The target is LexA repressor DNA-binding domain-containing protein, from Bacteria.

Target sequence: MNAQQDATELDRLIRLYIYGRFLEDARPPTVEQTAEALQATSAAVTLAYERLARKRVLVLERGGREIRMAMPFSAVETPFEVRAIERQWYANCAWDALGIPAMLNCDARIVTRCGDCGEPVTVAVMDGEVVGGKEVIHFAVPALRWWEDIVFT
Starting binder, a 94-residue minibinder: MQLVEIDEDKEIVIAYYRGNRYIFDDSADTIRAYNDDDDVEIDDDDDDDDDDEISFFMFFARQVLAWYSIAIDLFGDKSEDFLSVIDSLFKYIR

Here is the predicted structure of the unmutated complex.
């Protein structure tokens, strides 16, 4: 492997570890936890988090070390709670909320609120289809601007 | 109808939308769009209503590839089931 392929492989392993921790704990690993798990230095992991953030795989908190988001998962509470397989996660938007059951290939319930009226909404994903509440889920902001809104808040 | 094709060996997602072909290359971290009839590349810097929809789809295609890559590594061969679920999610693209 050349040096570029080695860095790409490290970034892939780190990405897989981050997603594994979200799935297991509903929380991302710290730089130090990732470094210990992969037998890498904290400096190398910090650089990998930054590279992944530049590729829009991650969103980091201000300070550049803590993971705010790894789509479809949110590190913090959001209005989009996804419940499946006796676990729960927060998604960053309605698109991400559908992405979690797609990634897991499982049935799920999404607990959220209508973007227009604010009323509580539960949406089910059953056998790969959205069931119930479809007409109350829509985007007030195009998804391109969703990324911009995350970055500027 | 939009079709998502995923080439696992090259980590490339190809999608067709409104007469255009979108190619996301995960290894290069690029997404490009071409008119499907003449292969002329489309510049996504132009702003109008059609460009907003194109930019949204390009962002979504990148997310689909990322999710597919993770799902393969975590759960093995789920390509047919994953594509079926993603196709149903495209109903929410406006």
């Amino acid at each position: 492997m050349n040096a570029q392929q080695d860095a790409t492989e490290l970034d892939r392993l780190i990405r897989l570890y981050i997603y594994g921790r979200f799935l297991e704990d509903a929380r991302p690993p710290t730089v130090e936890q990732t470094a210990e798990a992969l037998q890498a230095t904290s400096a190398a992991v910090t650089l990998a988090y930054e590279r992944l953030a530049r590729k829009r795989v991650l969103v980091l908190e201000r300070g550049g070390r803590e993971i705010r988001m790894a789509m479809p998962f949110s590190a913090v509470e959001t209005p989009f709670e996804v419940r499946a397989i006796e676990r729960q996660w927060y998604a960053n938007c309605a698109w991400d909320a559908l992405g979690i059951p797609a990634m897991l290939n499982c049935d799920a319930r999404i607990v959220t609120r209508c973007g227009d009226c604010g009323e509580p909404v539960t949406v089910a994903v059953m056998d790969g289809e959205v069931v119930g509440g479809k007409e109350v889920i829509h985007f007030a902001v195009p998804a391109l601007r969703w990324w911009e809104d995350i970055v500027f808040t | 109808m939009q079709l998502v094709e995923i080439d696992e060996d090259k980590e490339i997602v190809i999608a067709y939308y409104r007469g255009n072909r979108y190619i996301f290359d995960d290894s290069a971290d690029t997404i490009r769009a071409y008119n499907d009839d003449d292969d002329v590349e489309i510049d996504d810097d132009d702003d109008d209503d059609d460009d907003d929809e194109i930019s949204f789809f390009m962002f979504f295609a990148r997310q689909v590839l990322a999710w597919y890559s993770i799902a393969i590594d975590l759960f093995g061969d789920k390509s047919e089931d994953f594509l079926s679920v993603i196709d149903s999610l495209f109903k929410y693209i406006r």

Every structure here is a model, and every effect on binding is a computational call based on how a structure prediction model judged the interface; nothing was measured.

Problem: The first reference is the starting design. Estimate whether V85->R, in the binder's helix 2, improves, impairs, or maintains binding.

Solution: Likely improves. The starting design has no confidently modelled placement on the target, so V85 has no reliable contacts to compare. In the new model, R85 hydrogen-bonds to the backbone of the target's A102 and lies against its N105. A plausible reason is that arginine's long, polar side chain can use this polar edge, where valine could offer only a small greasy surface. R85 joins the reference.

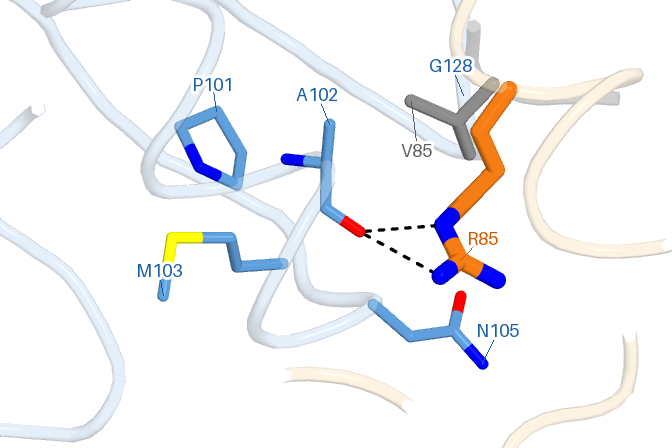
Close-up of V85->R, with the old side chain in gray, the new one in orange, and target residues P101, A102, M103, N105 and G128 in blue. Throughout, dashed lines are the polar contacts of just the one model drawn; only those that persist from model to model count as bonds in the text.

Problem: Had the designers chosen A66->D, in helix 1, would the binder have held onto the target more firmly?

Solution: No, about as firmly as before, by prediction. A66 makes only slight contact with the target's R15, and D66 forms a salt bridge with it, as opposite charges should. Elsewhere, binder residue Y92 loses a hydrogen bond to the target's K134, while F75 and I93 gain contacts with M103 and A94. Perhaps the new charge pair is offset by the cost of stripping water from both partners. The reference stays as it was.

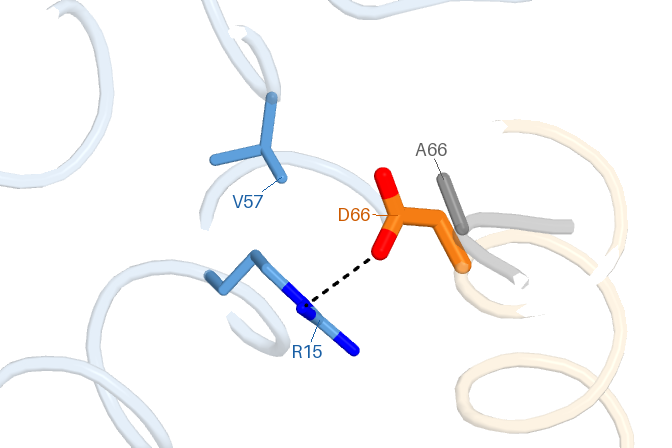
Close-up of A66->D, with target residues R15 and V57.

Problem: Does the S69->D variant, also in helix 1, show enhanced affinity over the reference?

Solution: No, the predicted affinity is comparable. S69 only grazes the target's R15, whereas D69 makes a salt bridge with it. This is the second acid to pair with R15 without a predicted gain, which suggests that a new charge pair here adds little overall. The reference keeps S69.

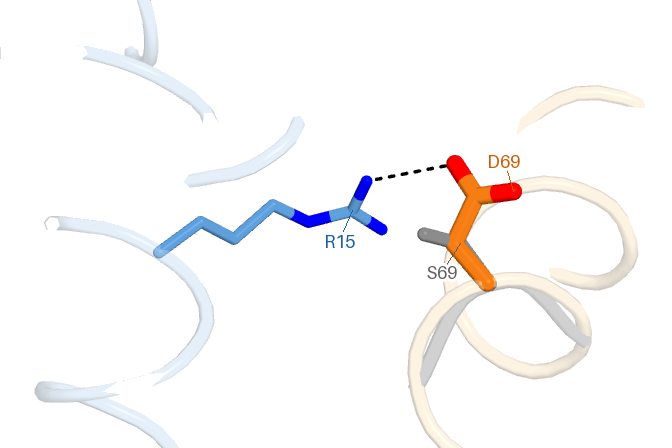
Close-up of S69->D, with target residue R15.

Problem: I'm tempted to drop R85->P, in helix 2, from the panel. Would that mean missing a better binder?

Solution: No, drop it; predicted binding declines. R85 gives the reference its hydrogen bond to the backbone of A102 and its contact with N105. With P85 the model no longer places the binder with confidence, so no replacement contacts can be read. Proline has no such polar side chain and also tends to disrupt helices; either could be the cause. R85 stays.

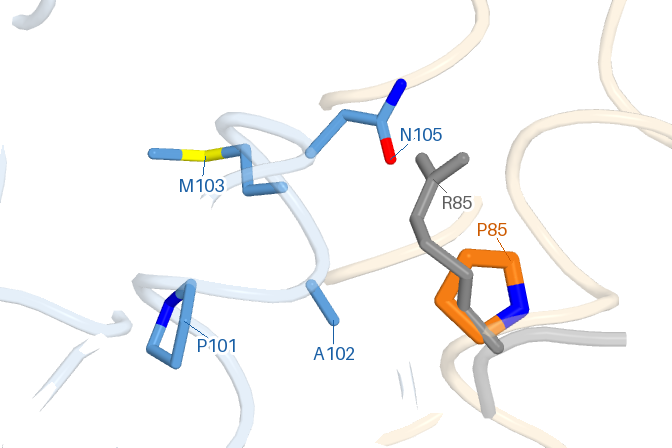
Close-up of R85->P, with target residues P101, A102, M103 and N105.

Problem: Would the D87->N variant, in helix 2, hurt the binder's grip on the target?

Solution: No, it is predicted to improve it. Yet neither D87 nor N87 makes a steady contact with the target, so the contacts don't explain the gain. The change removes a negative charge while keeping a polar side chain of similar size, but whether that matters is unclear. N87 joins the reference.

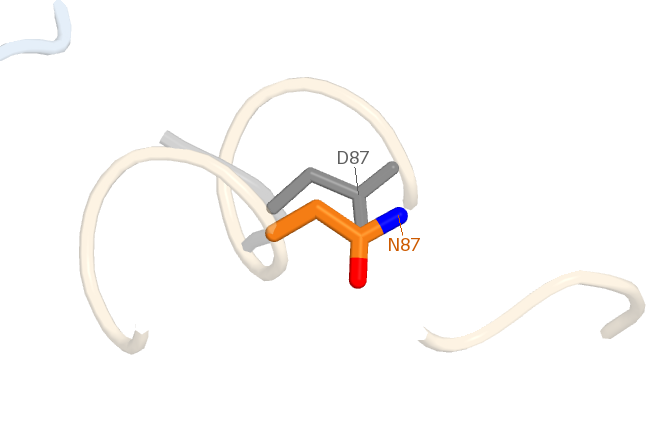
Close-up of D87->N, where no target residue is close enough to be drawn.

Problem: Explain what R62->D, in helix 1, does to the binding of the binder.

Solution: It is expected to leave binding unchanged. R62 lies against the target's R56, a contact that puts two positive charges close together. D62 removes that clash of charge but touches K55 and R56 only lightly, and binder residue L74 loses its contact with L16. The relief in charge may simply be balanced by the lost contact. The reference keeps R62.

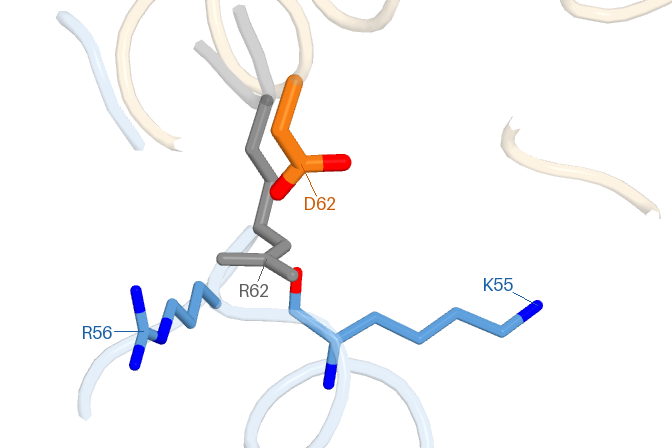
Close-up of R62->D, with target residues K55 and R56.

Problem: Estimate whether E11->Y, in strand 2, improves, impairs, or maintains binding.

Solution: Likely impairs. E11 sits near the target's K55 with only slight contact, and Y11 has no steady contact at all. Replacing an acid near a lysine with a neutral ring gives up a favorable charge, which may contribute. Elsewhere, R62 loses R56, W67 loses D96, and I70 moves from R15 to L16. The reference keeps E11.

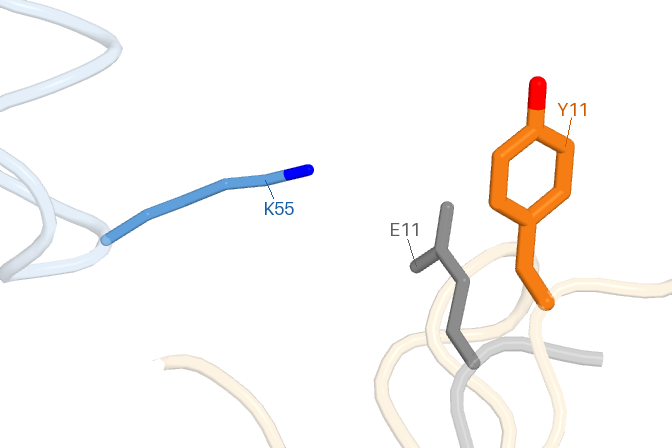
Close-up of E11->Y, with target residue K55.

Problem: Had the designers chosen D73->H, in helix 1, would the binder have held onto the target more firmly?

Solution: No, about as firmly as before, according to the model. D73 has a salt bridge with the target's R12 and rests on L16; H73 keeps only the L16 contact. Around it, F59 gains R56, R62 trades R56 for K55, I70 gains L16, and W67 loses D96. The salt bridge seems dispensable, perhaps because it is an exposed charge pair. D73 stays in the reference.

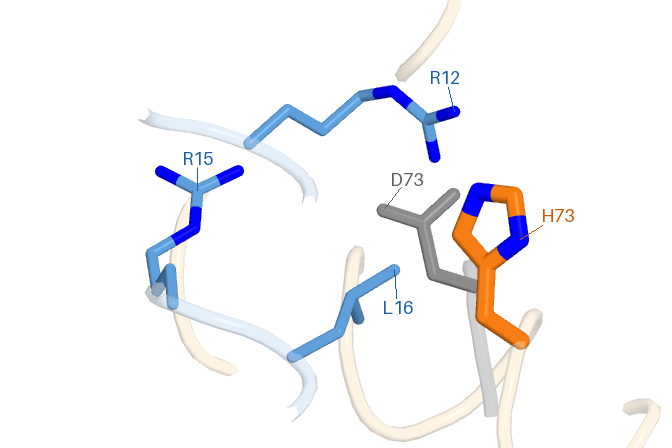
Close-up of D73->H, with target residues R12, R15 and L16.

Problem: Does the I93->F variant, in the loop after helix 2, show enhanced affinity over the reference?

Solution: No, comparable, as computed. I93 packs against the target's W95; F93 keeps that contact and spreads onto A94 and L98. Both side chains are hydrophobic and suit this greasy patch, so the extra area may add little to what isoleucine already supplies. The reference keeps I93.

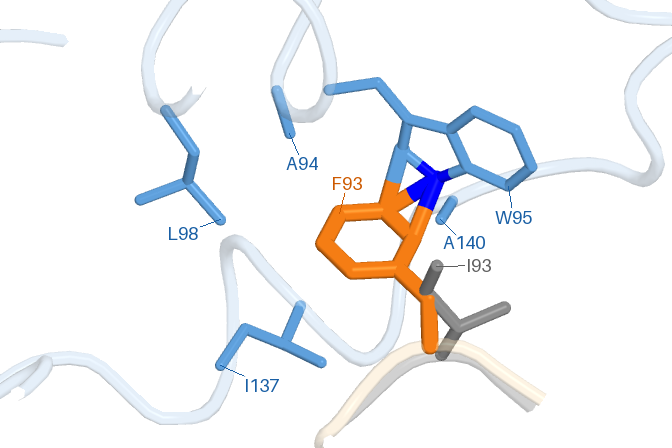
Close-up of I93->F, with target residues A94, W95, L98, I137 and A140.

Problem: I'm tempted to drop I86->E, in helix 2, from the panel. Would that mean missing a better binder?

Solution: No, drop it; the prediction is weaker binding. I86 lightly touches the target's A102, and E86 lightly touches G99, A102 and M103. Having more neighbors doesn't help here, probably because a charged group is poorly matched to a largely nonpolar surface. L89 and I93 gain L98, and Y92 gains a hydrogen bond to E129, but I70 loses M103. I86 stays.

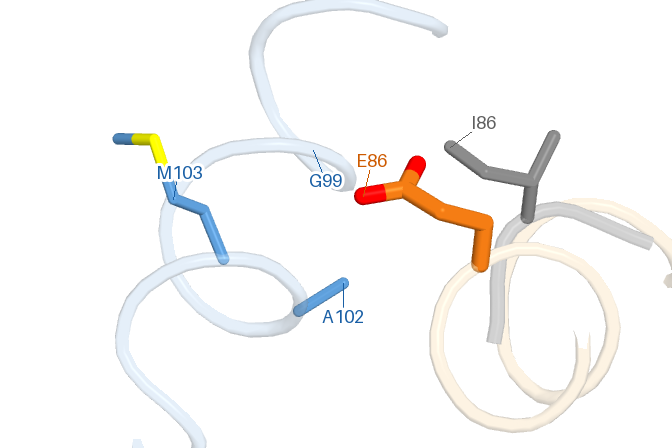
Close-up of I86->E, with target residues G99, A102 and M103.

Problem: Would the S69->A variant, in helix 1, hurt the binder's grip on the target?

Solution: No, binding should hold steady. S69 only brushes the target's R15, and A69 brushes R15 and L16. I70 gains L16, while R62 loses R56 and W67 loses D96. Serine, aspartate and alanine are now all predicted to perform alike at this position, so its side chain appears to have little influence in this reference. S69 remains.

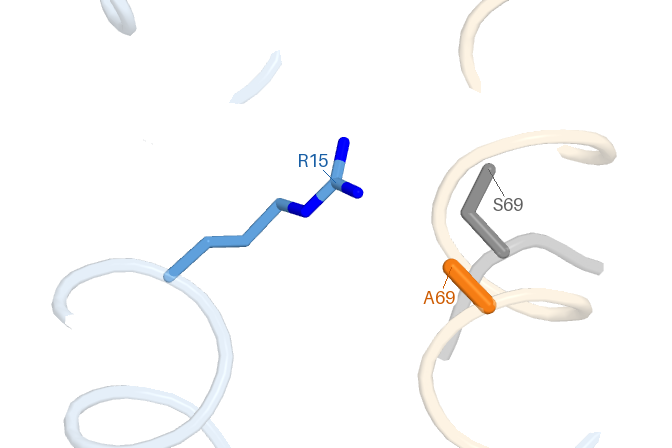
Close-up of S69->A, with target residue R15.

Problem: Explain what R85->Q, in helix 2, does to the binding of the binder.

Solution: It is predicted to impair binding. R85 hydrogen-bonds to the backbone of A102 and packs on N105. Q85 instead packs on A102 and hydrogen-bonds to N105, so it stays in touch with both residues. Glutamine is polar but shorter and uncharged, which may make it a poorer substitute. Neighbors shift too, with I70 exchanging M103 for L16. R85 stays.

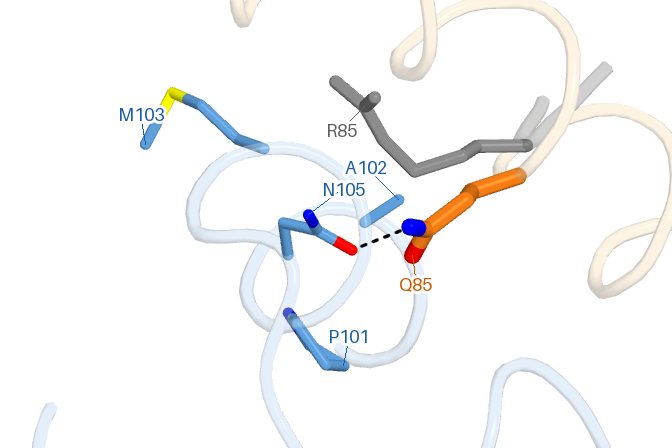
Close-up of R85->Q, with target residues P101, A102, M103 and N105.

Problem: Estimate whether F60->I, in helix 1, improves, impairs, or maintains binding.

Solution: Likely improves. Both F60 and I60 pack on the target's W95, so the hydrophobic contact survives the loss of the ring. The smaller side chain may ease crowding, but the whole pose shifts, which blurs the cause: F59 and W67 gain M71 and I70 gains L16, while F56 loses W95 and R62 loses R56. I60 joins the reference.

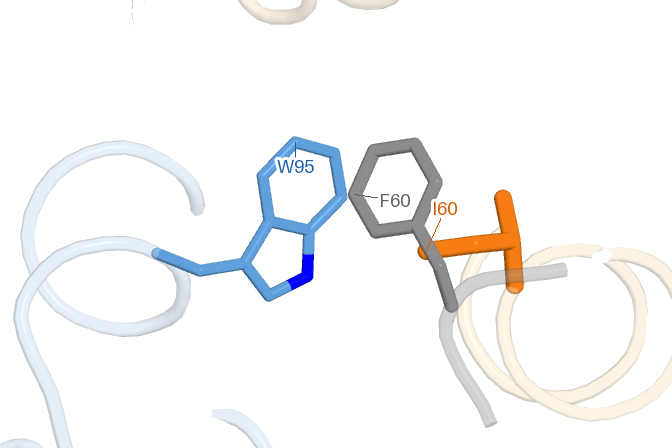
Close-up of F60->I, with target residue W95.

Problem: Had the designers chosen A71->F, in helix 1, would the binder have held onto the target more firmly?

Solution: No, far less firmly, by prediction. A71 just grazes the target's M103, and F71 packs on it fully. But W67 and I70 both lose M103, the pose shifts, and D26 loses its salt bridge with K55. The likely reason is bulk: the large ring takes space that its neighbors were using. The reference keeps A71.

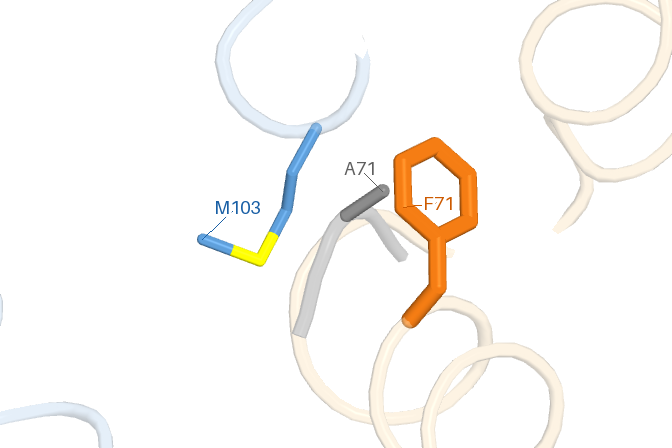
Close-up of A71->F, with target residue M103.

Problem: Does the S55->F/Q63->S/D73->S/D81->K variant, with three changes in helix 1 and the last in helix 2, show enhanced affinity over the reference?

Solution: Yes, enhanced, as predicted. Q63 packs on the target's M71, while S63 hydrogen-bonds to W95. D73 has no steady contact in this reference, and S73 packs on L16. F55 and K81 make no steady contact. F59 moves from M71 to W95 and R62 regains R56, though D26 loses its salt bridge with K55 and W67 its hydrogen bond to the backbone of M71. Because the four changes came together, none can be credited alone. All four join the reference.

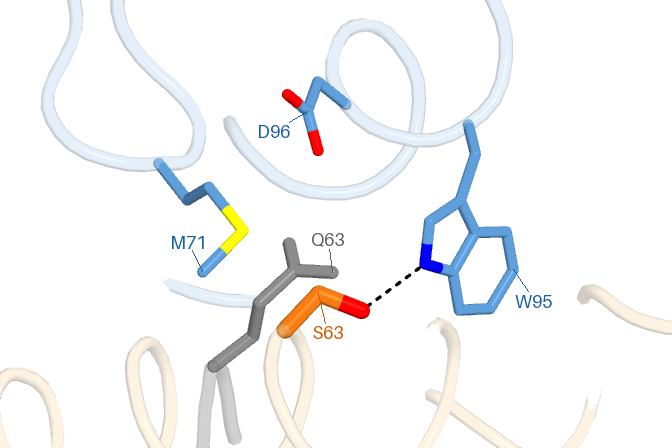
Close-up of Q63->S, one of the four changes made together, with target residues M71, W95 and D96.

That last reference is the best design overall, predicted to bind far better than the starting design, and its modelled interface is confident.

Final binder: MQLVEIDEDKEIVIAYYRGNRYIFDDSADTIRAYNDDDDVEIDDDDDDDDDDEIFFFMFIARSVLAWYSIAISLFGDKSEKFLSRINSLFKYIR

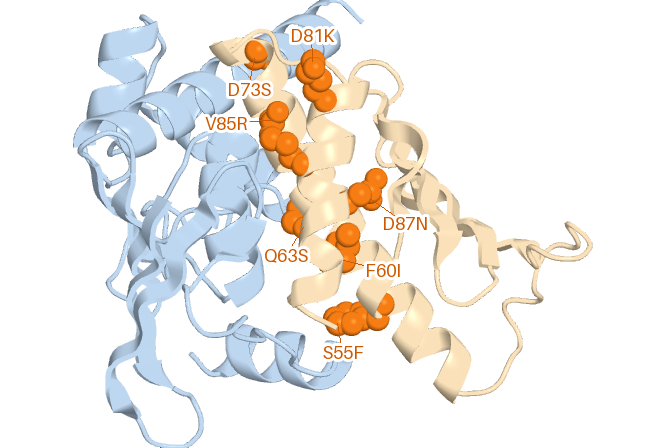
The whole final complex, with the target in pale blue, the binder in pale orange, and the side chains that differ from the start as orange spheres.

What do the predictions favor against this target? Above all, a hydrophobic face around the target's W95. In the final model F59, I60, W67, I86, L89, F90 and I93 all pack on it. W67 also reaches P72, G99 and M103, and I70 covers R15, Y19 and M103. These positions call for nonpolar side chains, though not always the largest: isoleucine is favored over phenylalanine at 60 and does as well at 93. Keep position 71 small, and keep acid out of position 86.

Around that core, polar side chains find specific partners. Position 85 favors arginine, which reaches the backbone of A102; valine, proline and glutamine are all predicted to be worse. K91 pairs with the target's E129, Y92 hydrogen-bonds to E129 and the backbone of V130, and S88 to the backbone of G128, although none of these three was varied.

Don't count on added charge near R15: acids at 66 and 69 form salt bridges there without a predicted gain. Keep the glutamate at 11 rather than tyrosine. Asparagine at 87 is favored for reasons the contacts don't show, and the serines at 63 and 73 are promising but untested apart from their companions.